Client: The target is a TusA family sulfurtransferase from Thermoprotei: MKGHPNENLVISYKIDKVIDARGVMCPGPILMLTSTLTNMPQGSIIMVIARDPAFEEDLKSWSAYSGNEILDIKRSGEEIIAIIRKNR

The starting design is a 92-residue minibinder: PSLVEELAEGMLKILKEALEKGEEKMEIIQRGRKLFLETLKKEKNPSEKAKIRMIYLMLAEKVHSGEFDDPEKFLRRVRERLEEVEREARQQ

Computed backbone of the complex, before any changes:
Amino acid sequence: MKGHPNENLVISYKIDKVIDARGVMCPGPILMLTSTLTNMPQGSIIMVIARDPAFEEDLKSWSAYSGNEILDIKRSGEEIIAIIRKNR
Amino acid sequence: PSLVEELAEGMLKILKEALEKGEEKMEIIQRGRKLFLETLKKEKNPSEKAKIRMIYLMLAEKVHSGEFDDPEKFLRRVRERLEEVEREARQQ
Repeated sequence: MKGHPNENLVISYKIDKVIDARGVMCPGPILMLTSTLTNMPQGSIIMVIARDPAFEEDLKSWSAYSGNEILDIKRSGEEIIAIIRKNR
Repeated sequence: PSLVEELAEGMLKILKEALEKGEEKMEIIQRGRKLFLETLKKEKNPSEKAKIRMIYLMLAEKVHSGEFDDPEKFLRRVRERLEEVEREARQQ
């Protein structure tokens, strides 16, 4: 993602895929994340960019039942940026 | 019954009706969302709110993937995950 305001958020992580979920509402960002992860190997690291205010709560619940790990969440303006590792 | 259990049964009913009527995936997800939000408003306990959200997200994923031809299996999966969440909380 070129010109993304939170590029520094990902310096410590090798991002394998970026999901742009801005403009998509609950449950859309989670569905995009799940669909993308299905096709990726265990250990893959994904960045998700969302604006839906519910995204952080959705992601936390999803992480708990899916077993995938939230490595970081940061808010930048209207955006919520999450880094996720596929554990299963 | 708890609001969590009422929601789980309501989602089962939504899936059964969806299969009978041949509803589109988006319609099913939107019906689920309406029930989810109504239930979330009633619940005051944050731990229970998290379970309510979990049930809805599980529904949305199964419908989106097309893996909902057995609604009773969905309900069993939900109950299993709720038990796991409660077990993990007790170990903390």

How does it sit on the target?

Consultant: All structures and binding effects here are model predictions, not experimental findings. The binder's helix 3 supplies most of the interface. Its R53 forms salt bridges with target E57 and D58, L57 lies against target I30, D58 and Y65, and E61 hydrogen bonds to target T34, W62 and Y65. Binder M54, M58 and R81 also gather around that tyrosine.

Binder I29, Y56 and A60 meet P27 in a target loop, while R33 hydrogen bonds to the backbone of target C26. Binder H64 reaches target L31 and S35. This design is our first template, the best so far, on which each candidate is built.

Client: What happens with R53->N and R81->Q together?

Consultant: Predicted affinity decreases sharply, and the model finds no reliable binding arrangement. Asparagine cannot form R53's salt bridges, and glutamine in helix 4 may fall short of target Y65. Either substitution could be responsible.

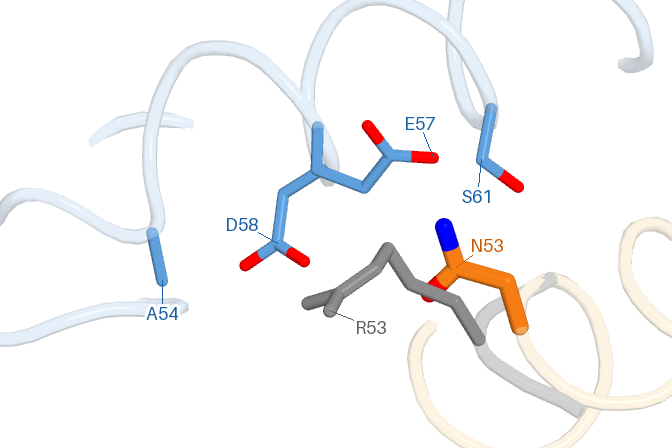
Binder R53->N beside target A54, E57, D58 and S61, with the old side chain gray, the new one orange and target residues blue. These views use one predicted model apiece and draw its polar contacts as dashes; the discussion ignores those that don't recur across predictions.

Client: And L57->E?

Consultant: This candidate is far less likely to bind, by the model, and has no convincing placement. Leucine sits in the middle of the binding face. Glutamate would probably bury a charge against target I30 and Y65, next to the already negative D58.

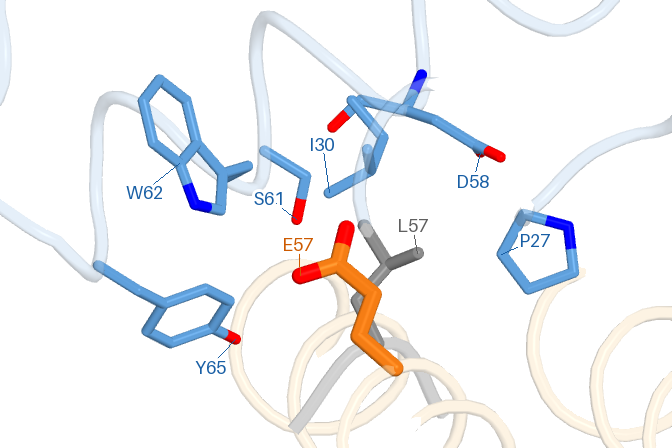
Binder L57->E with target P27, I30, D58, S61, W62 and Y65.

Client: What about K49->R with Y56->F?

Consultant: The pair is predicted to strengthen binding and becomes the template. In helix 3, F56 keeps the contact with target P27 and adds C26, while neither residue at 49 touches the target consistently. A ring without the hydroxyl may suit this largely nonpolar loop, though the gain cannot be assigned to one substitution.

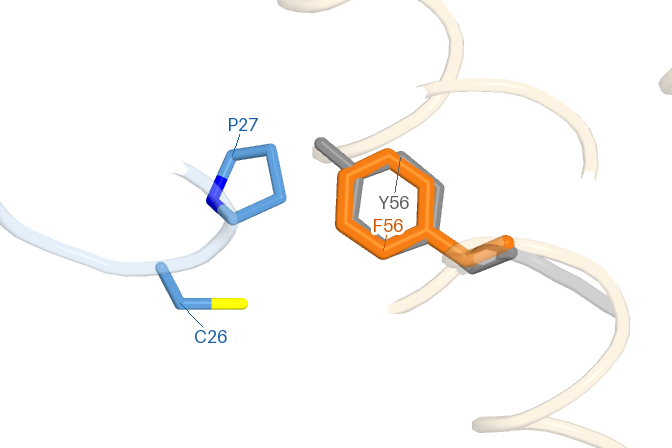
Binder Y56->F with target C26 and P27.

Client: How does E88->R fare?

Consultant: Predicted affinity is essentially unchanged, so the template keeps E88. That helix 4 glutamate has no lasting target contact. Arginine gains a hydrogen bond to the backbone of target A64 but approaches the target's own R88, so repulsion may cancel the benefit.

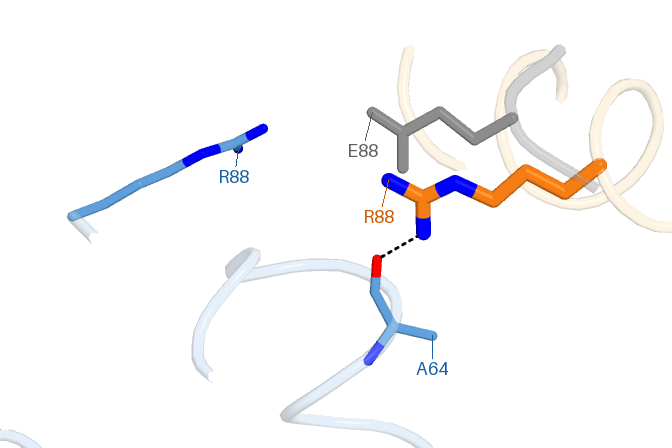
Binder E88->R with target A64 and R88.

Client: What does A60->L do?

Consultant: It is predicted to destabilize the complex severely. Alanine on helix 3 rests against target P27, and with leucine the model cannot place the binder with confidence. There is probably too little room for the larger side chain.

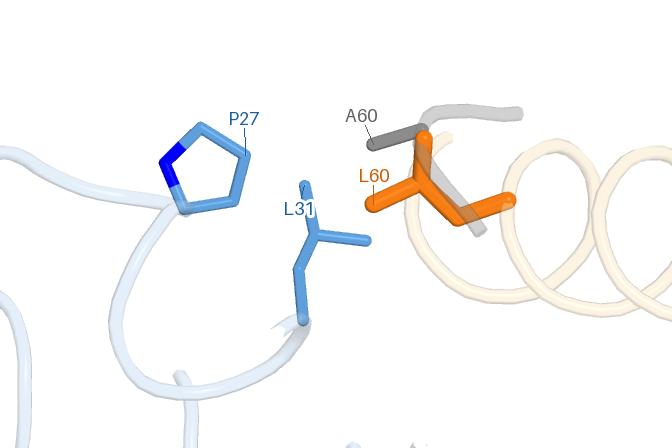
Binder A60->L with target P27 and L31.

Client: And L37->E combined with F56->Y?

Consultant: This candidate is predicted to bind much more weakly. Restoring tyrosine keeps target P27 but gives up C26, and binder L57 loses target I30. Position 37 has no persistent target contact either way, though a charge there might disturb how helix 2 packs within the binder. The two effects cannot be separated.

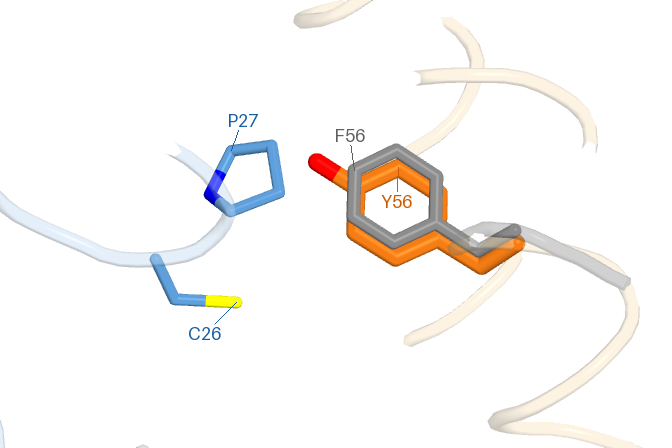
Binder F56->Y with target C26 and P27.

Client: What comes of A50->M?

Consultant: Predicted affinity increases, and M50 joins the template. Alanine only grazes target S61, whereas methionine lies against it and adds a hydrogen bond from its own backbone. The longer side chain plausibly fills spare space beside this part of helix 3.

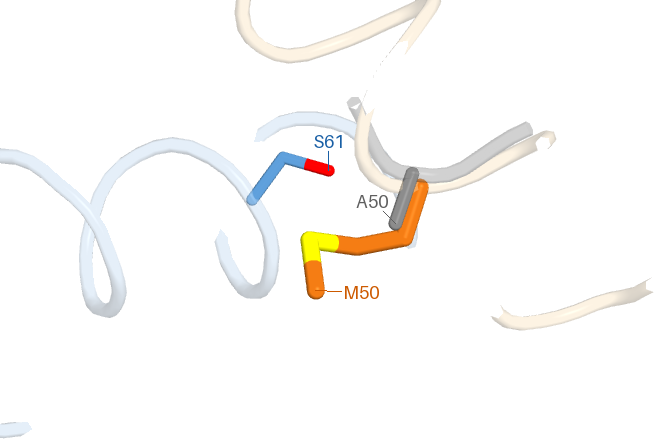
Binder A50->M with target S61.

Client: How about H64->V?

Consultant: Predicted binding stays about level, and H64 is retained. In this template histidine touches target L31 without its initial hydrogen bond to S35. Valine also touches L31, as binder A60 now does, so modest nonpolar contact seems sufficient here.

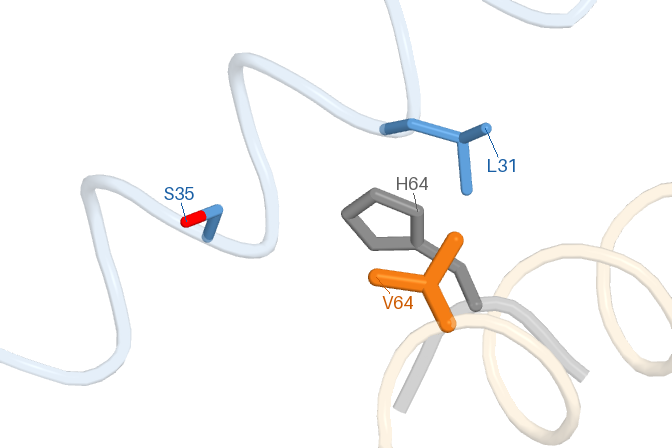
Binder H64->V with target L31 and S35.

Client: What does A60->L do now that M50 is present?

Consultant: It again leaves the design far less likely to bind, by the model. Alanine's fit against target P27 gives way to no dependable arrangement at all. The gain at position 50 apparently cannot offset crowding here.

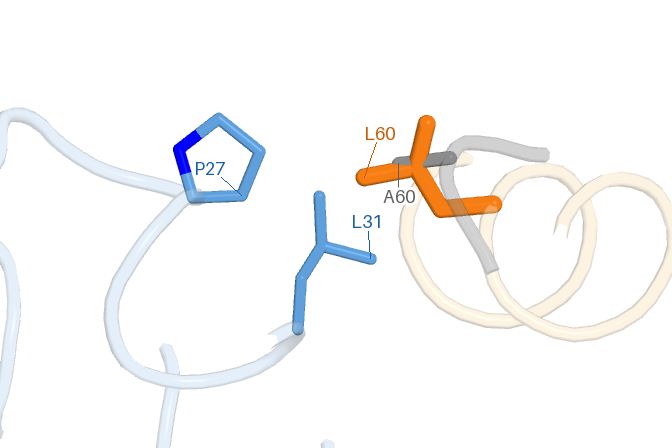
Binder A60->L beside target P27 and L31.

Client: And R53->N alone?

Consultant: It is predicted to weaken binding greatly. Asparagine hydrogen bonds to target D58 and S61, but the salt bridges to E57 and D58 disappear, as does binder M50's backbone bond to target S61. Neutral hydrogen bonds seem a poor replacement for a positive charge at this acidic patch.

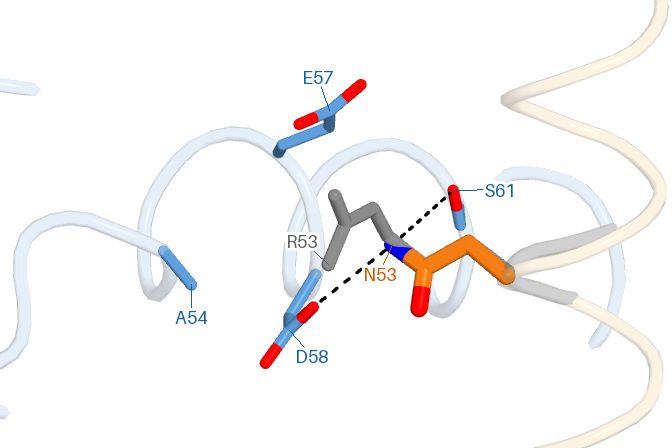
Binder R53->N with target A54, E57, D58 and S61.

Client: What about R53->S?

Consultant: Predicted affinity decreases steeply, and no credible bound structure emerges. Serine, like asparagine, is short and neutral, which supports the idea that target E57 and D58 call for arginine's reach and charge.

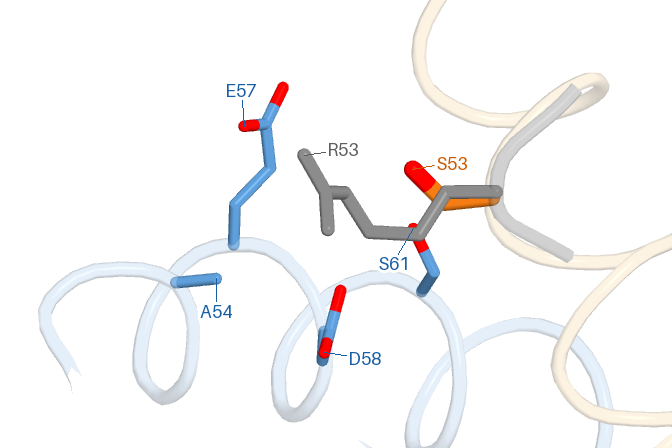
Binder R53->S with target A54, E57, D58 and S61.

Client: How does K51->L fare?

Consultant: This candidate is predicted to bind more tightly and becomes the template. Neither side chain at 51 makes sustained target contact, so direct contacts do not explain it. Elsewhere, binder M54 gains target S61, E61 gains target L31, and R81 adds a hydrogen bond to the backbone of target A64, while M50 loses its backbone bond. Leucine may subtly alter how helix 3 sits.

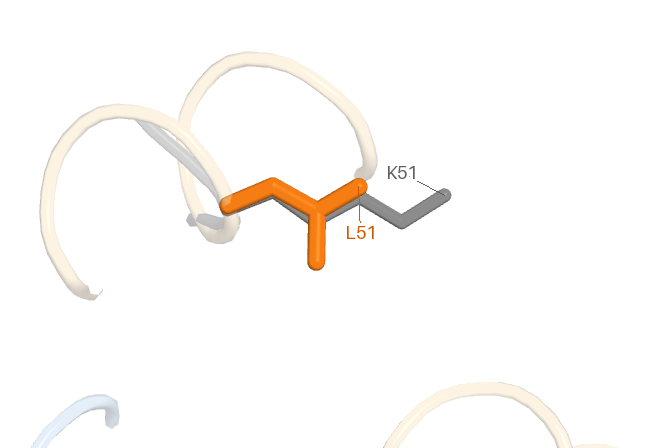
Binder K51->L, with no target residue near enough to be drawn.

Client: What happens with M50->H and F56->L?

Consultant: Together they are predicted to destabilize the complex markedly. Histidine keeps contact with target S61 and hydrogen bonds to it, but leucine loses target P27 and only brushes C26. Binder L57 and A60 gain contacts, while M54 loses target S61 and binder V85 leaves target A64 and Y65. Removing the ring from the loop is a plausible cause, but histidine may contribute.

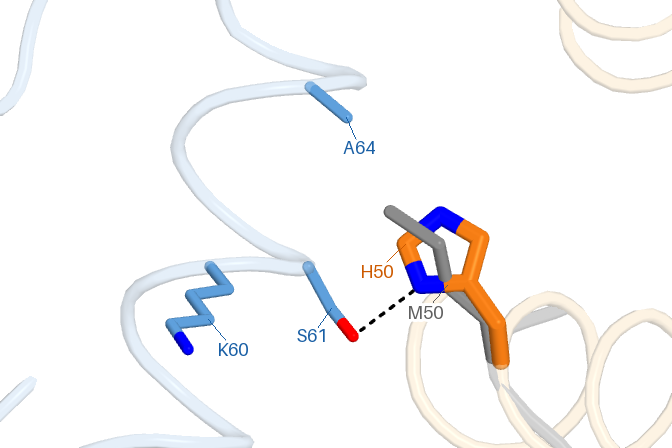
Binder M50->H with target K60, S61 and A64.

Client: And M54->L?

Consultant: Binding is predicted to weaken substantially. Methionine spans target S61 and Y65, whereas leucine reaches only Y65. Binder E61 also loses target L31, and R81 its bond to target A64. Although both side chains are hydrophobic, branched leucine may not fit where flexible methionine does.

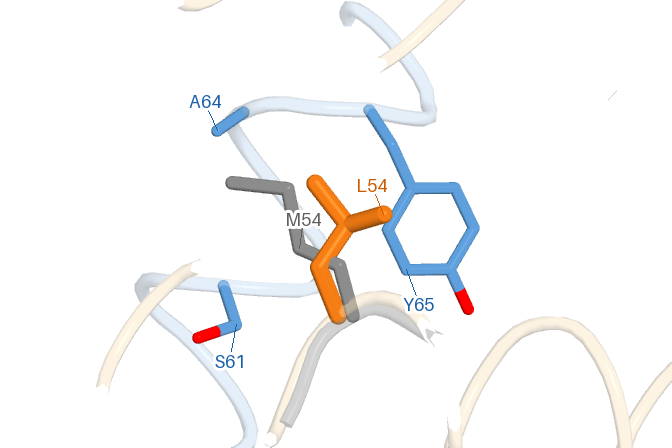
Binder M54->L with target S61, A64 and Y65.

Client: What does E61->M do?

Consultant: It brings a large decrease in predicted affinity. Methionine still touches target T34, W62 and Y65, but without glutamate's hydrogen bonds. Binder L57's packing and R81's hydrogen bond at target Y65 go too. The target's hydroxyls and indole NH appear to need a good hydrogen bond acceptor.

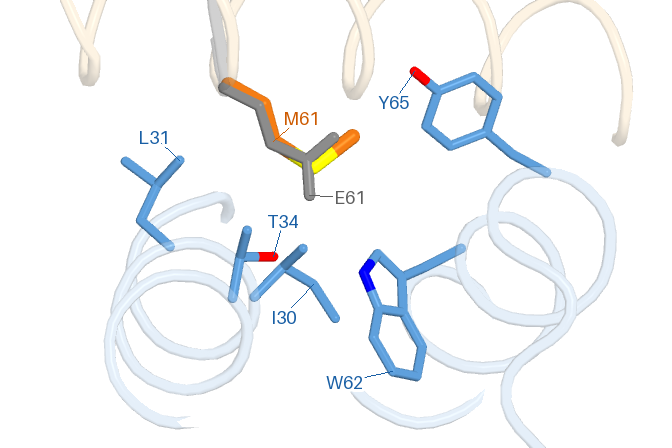
Binder E61->M with target I30, L31, T34, W62 and Y65.

Client: How about R33->Y?

Consultant: The candidate is about as likely to bind as the template, by the model, so R33 stays. Tyrosine on helix 2 trades the hydrogen bond to target C26's backbone for packing against that residue, while binder F56 loses its contact there. The exchange seems roughly even.

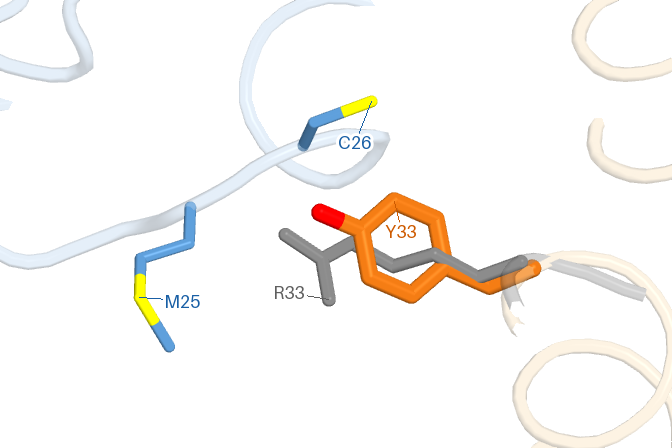
Binder R33->Y with target M25 and C26.

Client: What comes of M50->D?

Consultant: This one is predicted to bind far more weakly. Aspartate scarcely reaches target S61, where methionine rests, and binder R53, M54 and L57 lose packing against target D58, S61 and I30, respectively. A short, negative side chain probably leaves space unfilled and may be repelled by the acidic patch on that target helix.

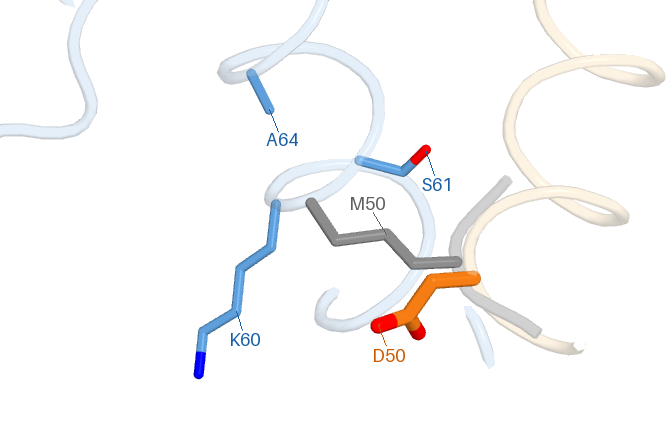
Binder M50->D with target K60, S61 and A64.

Client: And R33->M?

Consultant: Predicted affinity decreases considerably. Methionine loses the backbone hydrogen bond and hardly meets target C26. Binder F56 also loses C26, while M54 and E61 lose target S61 and L31, respectively. Given the tyrosine result, position 33 seems to need a firm hold on the loop, through either a hydrogen bond or packing.

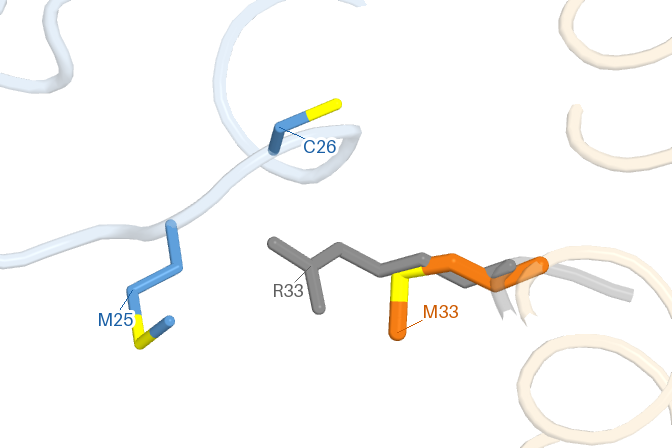
Binder R33->M with target M25 and C26.

Client: What about E61->F?

Consultant: It is predicted to destabilize the complex greatly. Phenylalanine touches target L31 and T34 but loses Y65 and all of glutamate's hydrogen bonds. Binder M54, F56 and V85 shed contacts as well. As with methionine, nonpolar bulk apparently cannot replace the polar network.

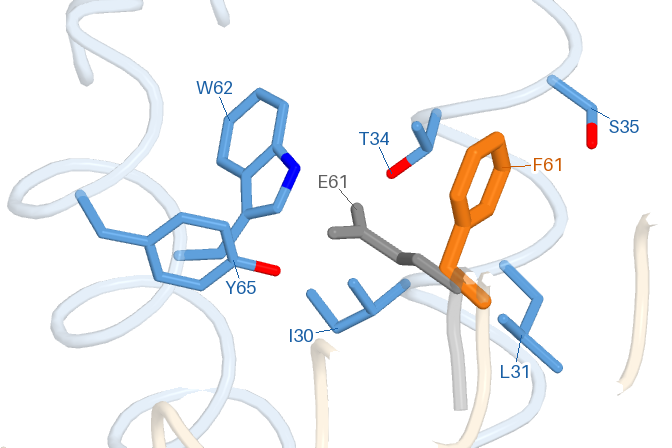
Binder E61->F with target I30, L31, T34, S35, W62 and Y65.

Client: Which design comes out best overall?

Consultant: The template carrying K49->R, A50->M, K51->L and Y56->F. It is predicted to bind far more tightly than the start, with a confidently modelled interface.

Its sequence is: PSLVEELAEGMLKILKEALEKGEEKMEIIQRGRKLFLETLKKEKNPSERMLIRMIFLMLAEKVHSGEFDDPEKFLRRVRERLEEVEREARQQ

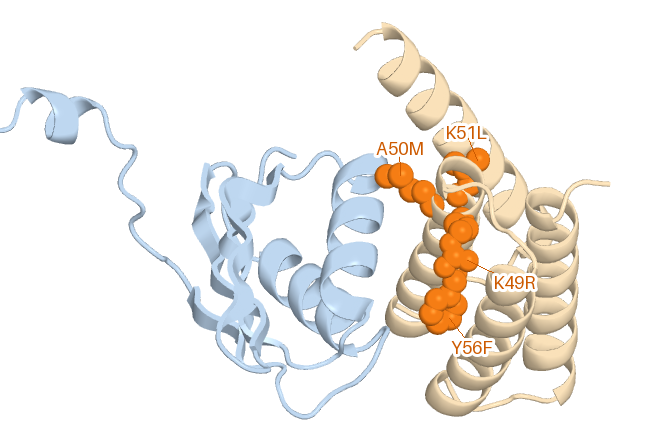
The whole final complex, with the target pale blue, the binder pale orange and side chains that differ from the start as orange spheres.

Client: So what does this target want from a binder?

Consultant: The predictions favor a helix with a nonpolar center between two charged anchors: R53 for target E57 and D58, and E61 for hydrogen bonds to target T34, W62 and Y65. They favor L57 against target I30 and Y65, and flexible methionines at 50 and 54 along target S61. At the target's C26 and P27 loop they favor a small A60, arginine or tyrosine at 33, and probably phenylalanine at 56, although that position never changes alone.

Binder M58, R81 and V85 complete the cover over target Y65. Leucine is favored at 51 without touching the target, while valine at 64 and arginine at 88 make little predicted difference. The predictions argue against shortening and neutralizing 53, making 61 nonpolar, putting negative charge at 50 or 57, enlarging 60, or using leucine at 54 or methionine at 33.